The target was a helix-turn-helix domain-containing protein from Clostridium.

Target sequence: MYEIELKLKEKRTLAKISQANLAKKCNMTQSYISRIERQLKTPTLKSLENLSNALNIHPCDLLKINKIL

Starting nanobody, numbered sequentially: EVQLVESGGGLVQAGGSLRLSCAASGSNLSNSIMGWYRQAPGKQRVVVASIISGGTAEYSNSVKGRFTISRDNAKNTVYLQMNSLKPEDTAVYYCWLKRILVRRYWGQGTQVTVSS

In silico complex, binder last:
């Protein structure tokens, strides 16, 4: 059984961009960025596409896949 | 927000059976993975079983063939049928729920004690 984690906080921090500036680049709210970084809300695939492009990384780099069994 | 309530724990003799239940309540429960962890005295929590909304289940090797996880999506409830219980199955059993890219939720646990 697999689960998928979001690595957005790690990748954003490495790029040295604030939540507010990333939200602005992606036409999102800072509140939305904060909630998905805190794993309180499931981002859409469109959101993941926009975030990866804004960070200049592959979309798969936003995801960590873990085996739970 | 999600809340999980476990029930069905208790004291049972080795070779016996118990059925655990966990009712989930809250929003956005569809397409979740649900399952059970257990924590034996002095040990860390370990995964016991998991089940997706479509009914595919997985088990740890220590319980495979003895435990059965099942799910009622209409009631948002997961069950653990525990057969052929052994003293080493003694633990606090925790229900958990995970949605994609969202943090895992836990219940408060239910004690299972297997006497020899």
């Amino acid at each position: 059984m697999y689960e998928i984690e979001l690595k957005l906080k790690e990748k954003r921090t490495l790029a040295k961009i604030s939540q507010a500036n990333l939200a602005k680049k992606c036409n999102m709210t800072q509140s939305y960025i904060s909630r998905i970084e805190r794993q309180l809300k499931t981002p859409t695939l469109k959101s993941l596409e926009n975030l990866s492009n804004a960070l200049n990384i592959h979309p798969c780099d936003l995801l960590k896949i873990n085996k739970i069994l | 927000e999600v809340q999980l309530v476990e029930s069905g724990g208790g004291l049972v003799q080795a070779g016996g059976s118990l059925r655990l239940s966990c009712a989930a309540s809250g929003s956005n429960l569809s397409n979740s993975i649900m399952g059970w962890y257990r924590q034996a005295p002095g040990k860390q929590r370990v995964v016991v079983a998991s089940i997706i909304s479509g009914g595919t289940a997985e088990y740890s090797n220590s319980v495979k063939g003895r435990f059965t996880i099942s799910r009622d999506n209409a009631k948002n409830t997961v069950y653990l049928q525990m057969n052929s219980l052994k003293p080493e199955d003694t633990a606090v059993y925790y229900c958990w729920l995970k949605r994609i890219l969202v943090r895992r939720y836990w219940g408060q646990g239910t004690q299972v004690t297997v006497s020899s």

Nothing here was measured; every structure and outcome is a computed prediction.

## Variant 1: S50G

Binder Ser50, in CDR2, rested against the target's Met1. As a result of S50G, predicted affinity rose, and the variant became the working design. Gly50 only grazed target Met1 and Leu69, and binder Ile52 eased away from Met1. The contacts do not explain the gain, though a smaller residue may have relieved crowding.

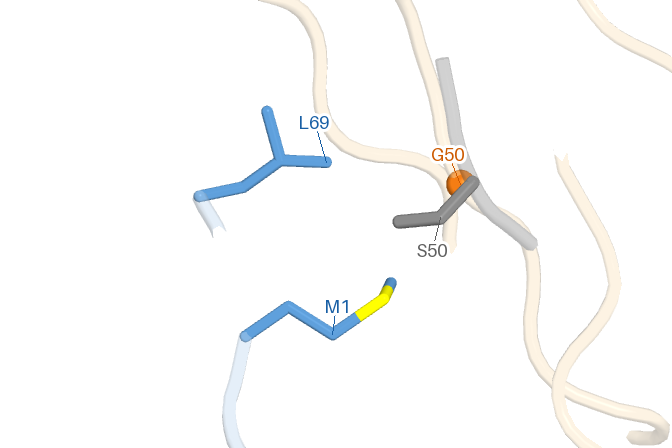
S50G beside target Met1 and Leu69, with the old side chain gray, the new residue orange and target residues blue. Here and below, any dashes link polar atoms that lie close in one sampled model; the text goes by what most predictions agree on, which may be fewer bonds.

## Variant 2: L101Q

In CDR3, Leu101 lay among target Ile4, Glu5, Leu6, Pro43 and Leu63, sharing a backbone hydrogen bond with Ile4. L101Q yielded a binder predicted to grip less firmly than the working design, and was dropped. Glutamine added hydrogen bonds to the target backbone at Leu6 and Ile36 but lost packing against Ile4 and Leu63. Those bonds probably could not repay the cost of burying a polar amide in a greasy pocket.

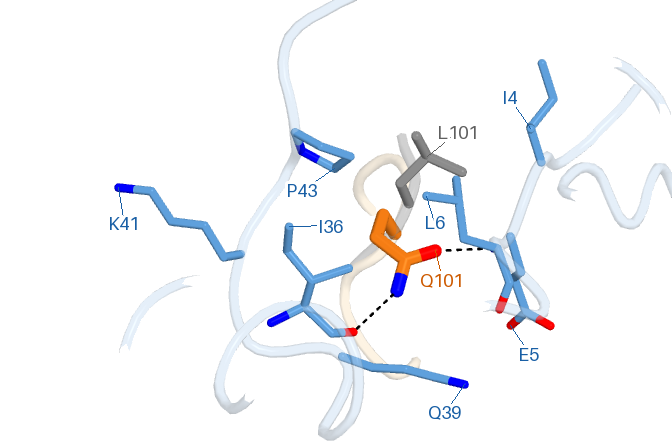
L101Q among target Ile4, Leu6, Ile36 and Pro43.

## Variant 3: I52F, Y59M, L101D

Binder Ile52 and Tyr59 skimmed target Met1 and Leu69, respectively, while Leu101 occupied the pocket. In terms of predicted binding, I52F, Y59M and L101D together were a large step backward. The complex could not be modelled reliably. Burying aspartate's charge is the likeliest culprit, although no swap was isolated.

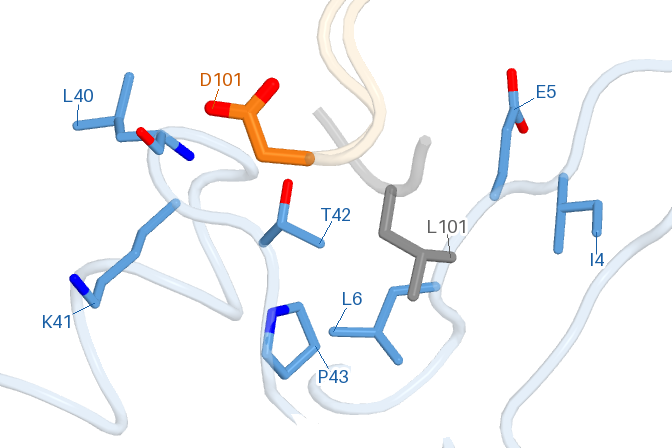
L101D laid onto the earlier design's pose, near target Ile4, Leu6 and Pro43.

## Variant 4: I51F

I51F enlarged a CDR2 residue that had only faint contact with target Met1. On predicted binding, the advantage went to the working design. No dependable pose emerged, so contacts offer no explanation; the ring may have disturbed the nanobody's own packing.

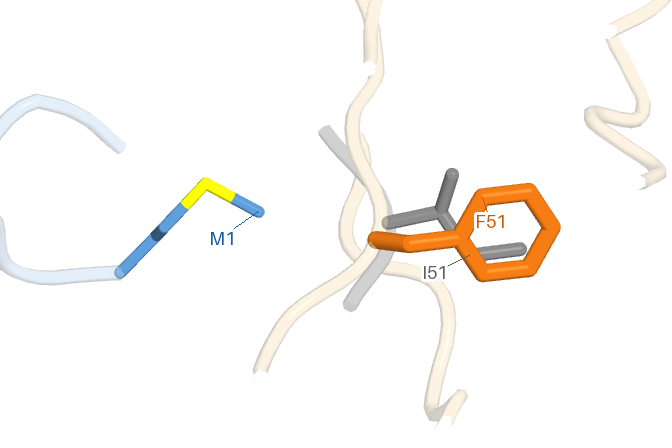
I51F near target Met1.

## Variant 5: L101F

L101F put an aromatic ring where leucine met the target pocket around Ile4, Leu6, Pro43 and Leu63. Computed affinity increased as a result, and the swap was kept. Phe101 preserved leucine's contacts and backbone bond while also reaching target Thr42 and Leu48. The pocket apparently had room for a larger hydrophobic group.

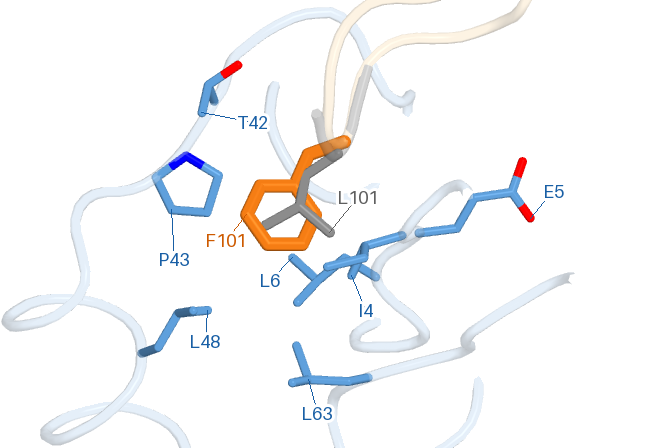
L101F among target Ile4, Leu6, Thr42, Pro43, Leu48 and Leu63.

## Variant 6: I52F

In the working design, Ile52 again leaned on target Met1. I52F gave a binder expected to hold on about as firmly, so isoleucine stayed. Phenylalanine touched the same methionine, while binder Lys98 lost contact with target Glu3. The extra bulk seemed to find nothing new to cover.

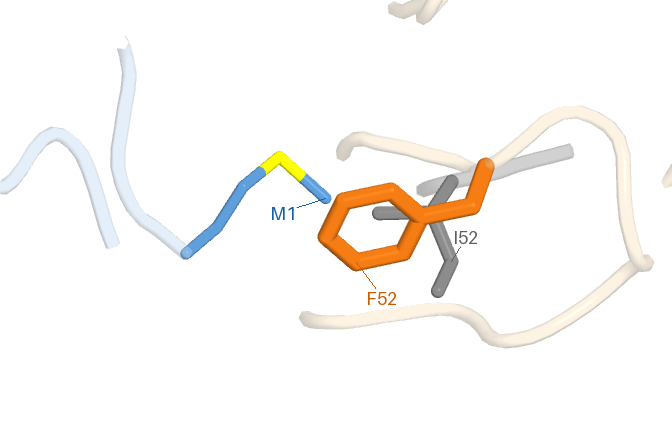
I52F beside target Met1.

## Variant 7: I33M

Ile33, in CDR1, sat just within reach of target Met1, Tyr2 and Ile68. For predicted binding, I33M was an improvement and was carried forward. Met33 settled against target Met1 and Glu3, though binder Lys98 lost its Glu3 contact. The longer, flexible side chain probably spanned a gap that branched isoleucine could not.

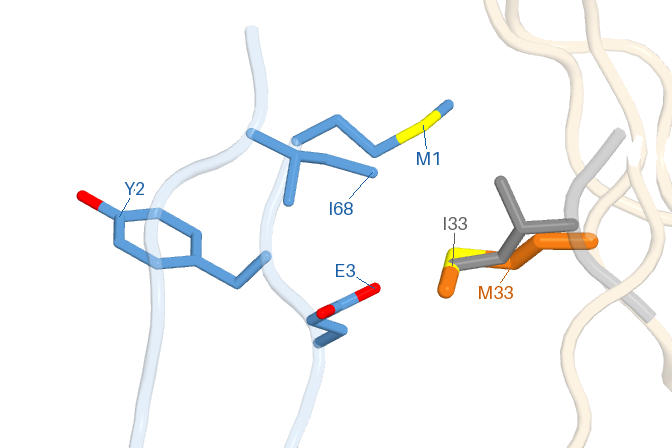
I33M with target Met1, Tyr2, Glu3 and Ile68.

## Variant 8: I100H

I100H replaced a CDR3 isoleucine that lay against target Ile4 and hydrogen-bonded through its backbone to Thr42. The binding prediction favored the working design by a wide margin. His100 kept the Thr42 bond but left Ile4, and neighboring Phe101 lost its backbone bond to Ile4 and its contact with target Leu48. In this version of the loop, histidine apparently found no good seat.

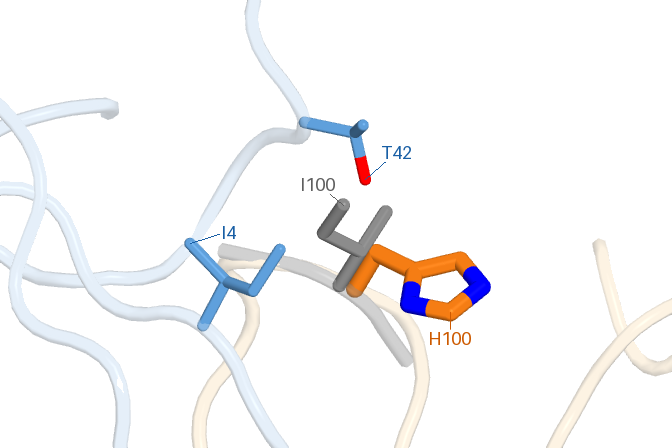
I100H with target Ile4 and Thr42.

## Variant 9: I52N

Binder Ile52 now only brushed target Met1. With I52N, predicted affinity was neither gained nor lost, and the swap was set aside. Asparagine made the same glancing contact, suggesting that this position needed no hydrophobic side chain.

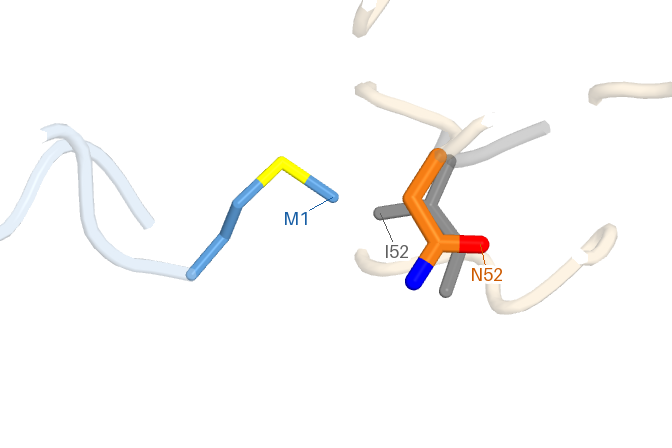
I52N near target Met1.

## Variant 10: I51V, V102I, R103K

Binder Ile51 grazed target Met1; in CDR3, Val102 touched target Lys41 and Arg103 shared a backbone hydrogen bond with Gln39. I51V, V102I and R103K yielded a firmer predicted grip, and all three joined the working design. Ile102 reached target Leu40 as well as Lys41, while Val51 and Lys103 behaved like their predecessors. The added packing may explain the gain, but credit cannot be assigned to one swap.

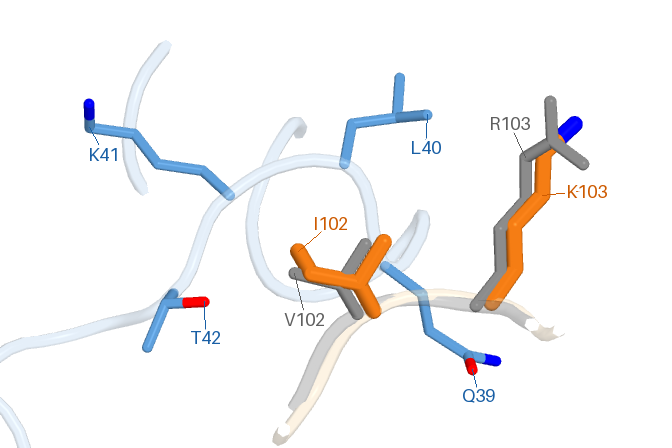
V102I and R103K along target Gln39, Leu40, Lys41 and Thr42.

## Variant 11: I52N

I52N returned in the updated design, where Ile52 still skimmed target Met1. In terms of modelled binding, it was neither a gain nor a loss, and was not kept. Asn52 remained at the fringe, probably too peripheral for its polarity to matter.

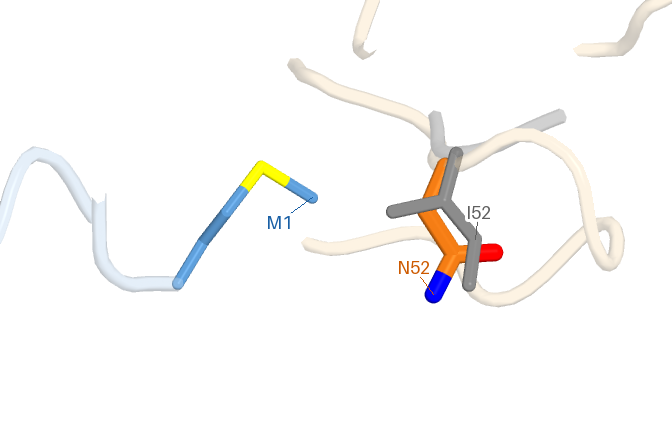
I52N beside target Met1.

## Variant 12: T56G, Y59M, F101L

T56G and Y59M changed CDR2 residues in faint contact with target Met1 and Leu69, respectively, while F101L removed the ring from the pocket. The working design held the advantage in predicted binding. The CDR2 contacts stayed faint, but Leu101 lacked the ring's contacts with target Thr42 and Leu48, and its backbone bond to Ile4 was gone. Binder Ile100 also left Ile4, while Ile102 picked up Thr42. Poorer pocket filling is a likely cause, consistent with variant 5.

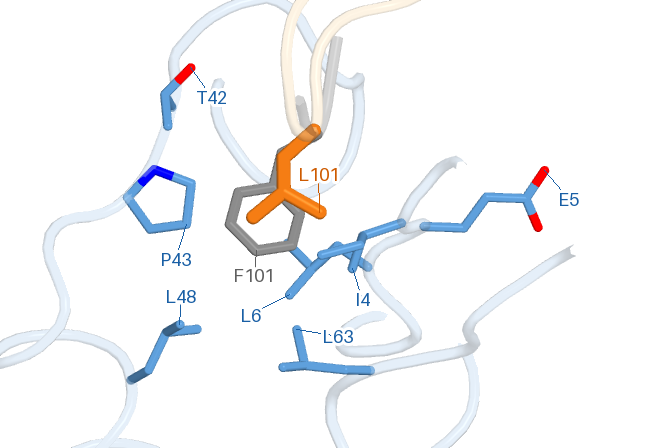
F101L among target Ile4, Leu6, Thr42, Leu48 and Leu63.

## Variant 13: I100H

I100H was tried again, with Ile100 still against target Ile4 and bonded to Thr42. As a result, predicted affinity fell sharply, and isoleucine remained. His100 retained only the Thr42 bond, while Phe101 lost its Ile4 backbone bond and its contacts with target Leu48 and Leu63. Once more, a poor fit seemed to spread to the neighboring residue.

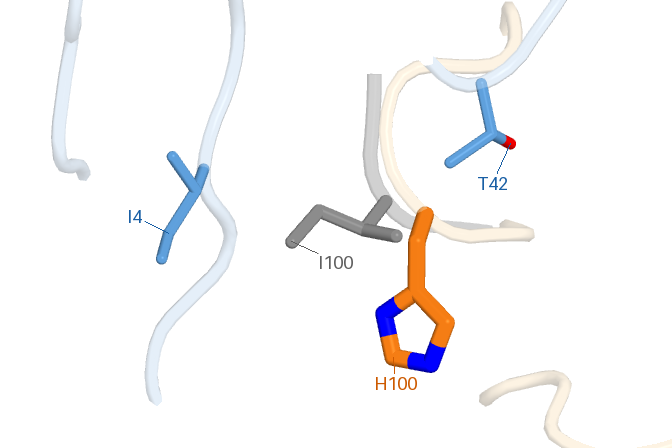
I100H beside target Ile4 and Thr42.

## Variant 14: G50F, E58D, Y59T

In CDR2, Glu58 hydrogen-bonded to the backbone of target Met1 and lay against Met1 and Leu69; Gly50 grazed both, and Tyr59 only Leu69. G50F, E58D and Y59T produced a far weaker predicted grip and were discarded. Phe50 pressed against both target residues, Asp58 lost the hydrogen bond and, like Thr59, merely brushed Leu69, and binder Met33 left target Glu3. The ring may have crowded the site, the shorter acid may have fallen short, or both.

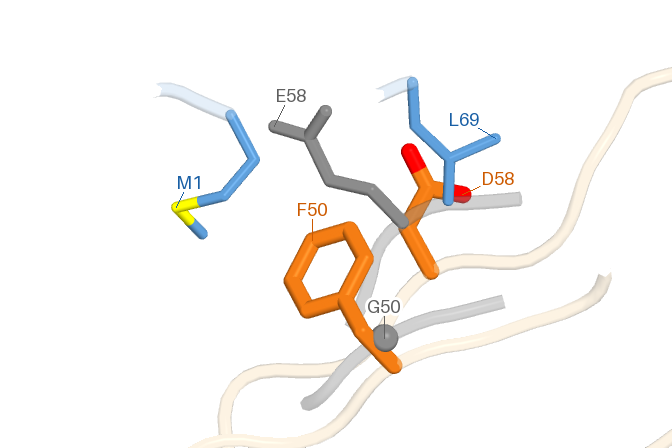
G50F and E58D with target Met1 and Leu69.

## Variant 15: I102P

Binder Ile102 rested on target Leu40 and Lys41. For computed binding, I102P was a major setback from the working design. There was no trustworthy pose to inspect. Proline restricts the backbone and lacks an amide hydrogen, so it plausibly distorted a stretch whose neighbors bonded to the target through their backbones.

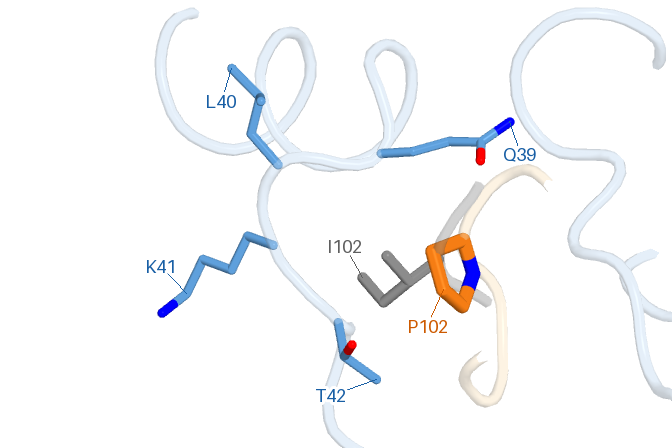
I102P near target Gln39, Leu40, Lys41 and Thr42.

## Variant 16: I102Y

I102Y placed a large ring at that same contact with target Leu40 and Lys41. In predicted binding, the working design came out far ahead. Tyr102 abandoned both residues to touch and hydrogen-bond with target Gln39. Binder Ile100 lost its Thr42 bond, Phe101 left Glu5, and Lys103 exchanged its backbone pairing with Gln39 for a different bond. Tyrosine probably displaced the loop, at a cost that new contacts from binder Lys98 to target Glu3 and Ile4 did not cover.

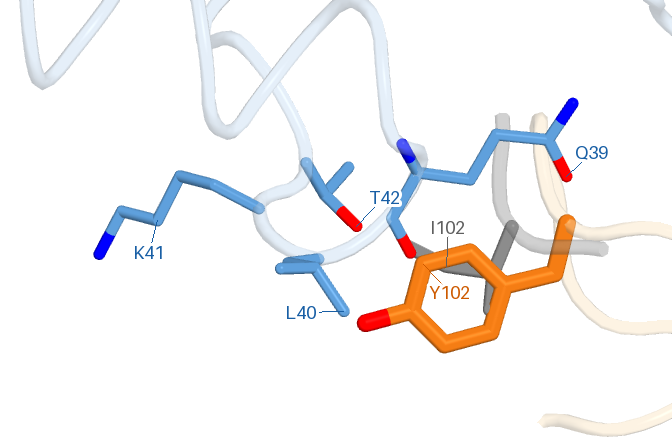
I102Y with target Gln39, Leu40, Lys41 and Thr42.

## Variant 17: I100L

I100L moved the branch point of the binder side chain lying against target Ile4. Predicted affinity was essentially unchanged, so Ile100 stayed. Leu100 kept the backbone bond to target Thr42 and shifted its packing there, while Phe101 lost its backbone bond to Ile4. Losing those Ile4 interactions therefore seems insufficient to explain histidine's earlier penalty.

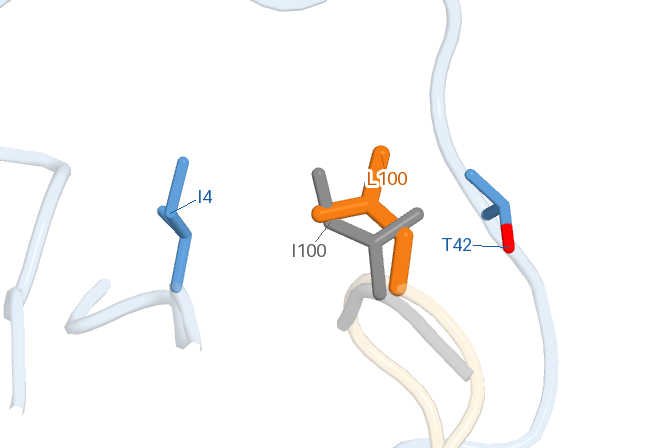
I100L with target Ile4 and Thr42.

## Variant 18: I52F, Y59E, F101I

Binder Ile52 and Tyr59 lightly touched target Met1 and Leu69, respectively, and Phe101 filled the pocket. I52F, Y59E and F101I yielded a binder predicted to grip much less firmly, and none was kept. Phe52 moved against Met1 and Glu59 stayed marginal, while Ile101 retained the backbone bond but lost packing with target Ile4, Leu48 and Leu63. An underfilled pocket is the likely reason, though the new charge at 59 could have contributed.

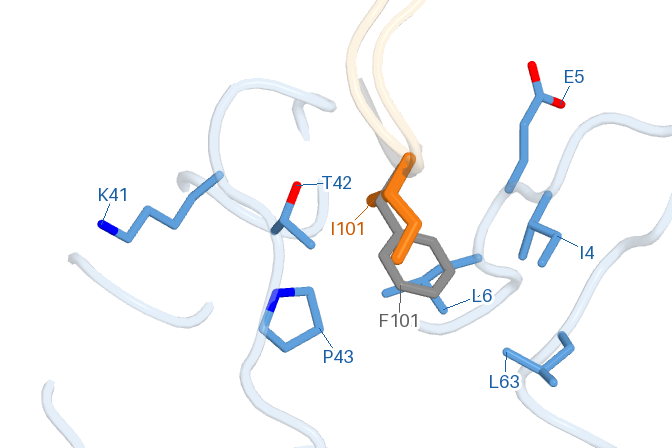
F101I among target Ile4, Leu6, Pro43 and Leu63.

## Variant 19: I52N, R99E, I100H

Binder Ile52 skimmed target Met1, Arg99 in CDR3 had no lasting target contact, and Ile100 met target Ile4 and Thr42. In terms of predicted binding, I52N, R99E and I100H together improved on the working design and were adopted. His100 now lay against target Glu3 and Ile4 and hydrogen-bonded to the Ile4 backbone in place of Thr42. Glu99 grazed Thr42, Asn52 stayed peripheral, and Phe101 lost its Leu48 contact.

Alone, I100H had been heavily penalized and I52N neutral. The charge reversal at 99 may therefore have let histidine sit differently, but R99E was never tried alone, and the gain belongs to the combination.

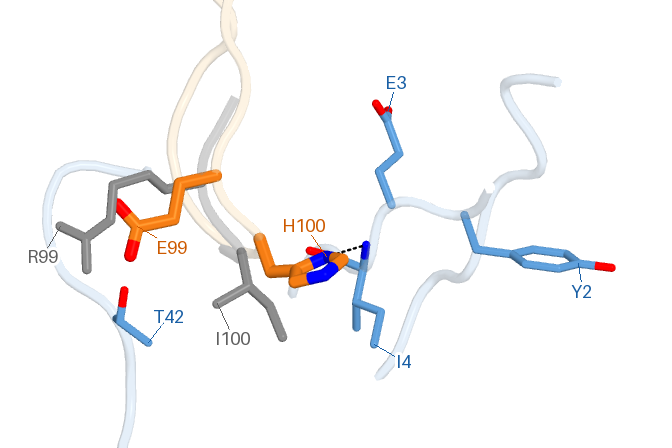
I100H and R99E with target Tyr2, Glu3, Ile4 and Thr42.

## The resulting design

Variant 19 was the best overall, with far stronger predicted binding than the start and a confidently modelled interface. It carried I33M, S50G, I51V, I52N, R99E, I100H, L101F, V102I and R103K.

Final sequence: EVQLVESGGGLVQAGGSLRLSCAASGSNLSNSMMGWYRQAPGKQRVVVAGVNSGGTAEYSNSVKGRFTISRDNAKNTVYLQMNSLKPEDTAVYYCWLKEHFIKRYWGQGTQVTVSS

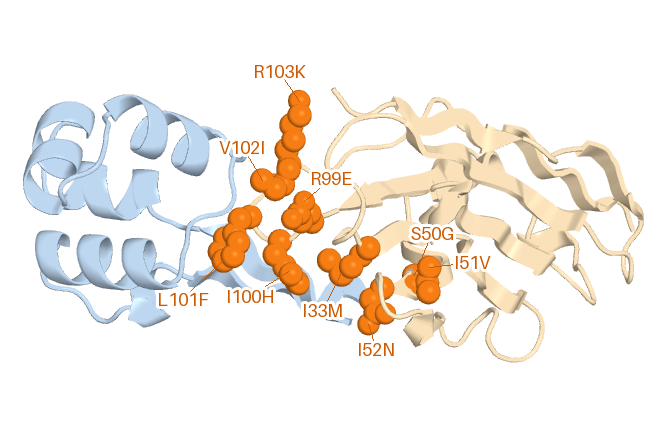
The final complex, with the target pale blue, the binder pale orange and side chains that differ from the start as orange spheres.

## What the predictions favor

The predictions favor a CDR3 that pairs its backbone with target Ile4 and Gln39 and places a large hydrophobic residue at 101, in the pocket lined by Ile4, Leu6, Pro43 and Leu63. Phenylalanine served best. Position 102 suits a branched aliphatic residue against target Leu40 and Lys41. Position 100 accepts isoleucine or leucine, with histidine favored only alongside Glu99 and Asn52. Binder Lys98 and Arg104 formed salt bridges with target Glu5 and Glu3, respectively, though neither was varied.

Around the target's chain ends, the models favor methionine at binder position 33, glycine at 50 and the retained Glu58 reaching Met1. Binder Val47 and Trp96, also never varied, covered target Leu69 and Ile68, while position 52 was tolerant. The predictions argue against polar, charged or smaller residues at 101, proline or tyrosine at 102, phenylalanine at 51, and bulk at 50 combined with a shortened acid at 58.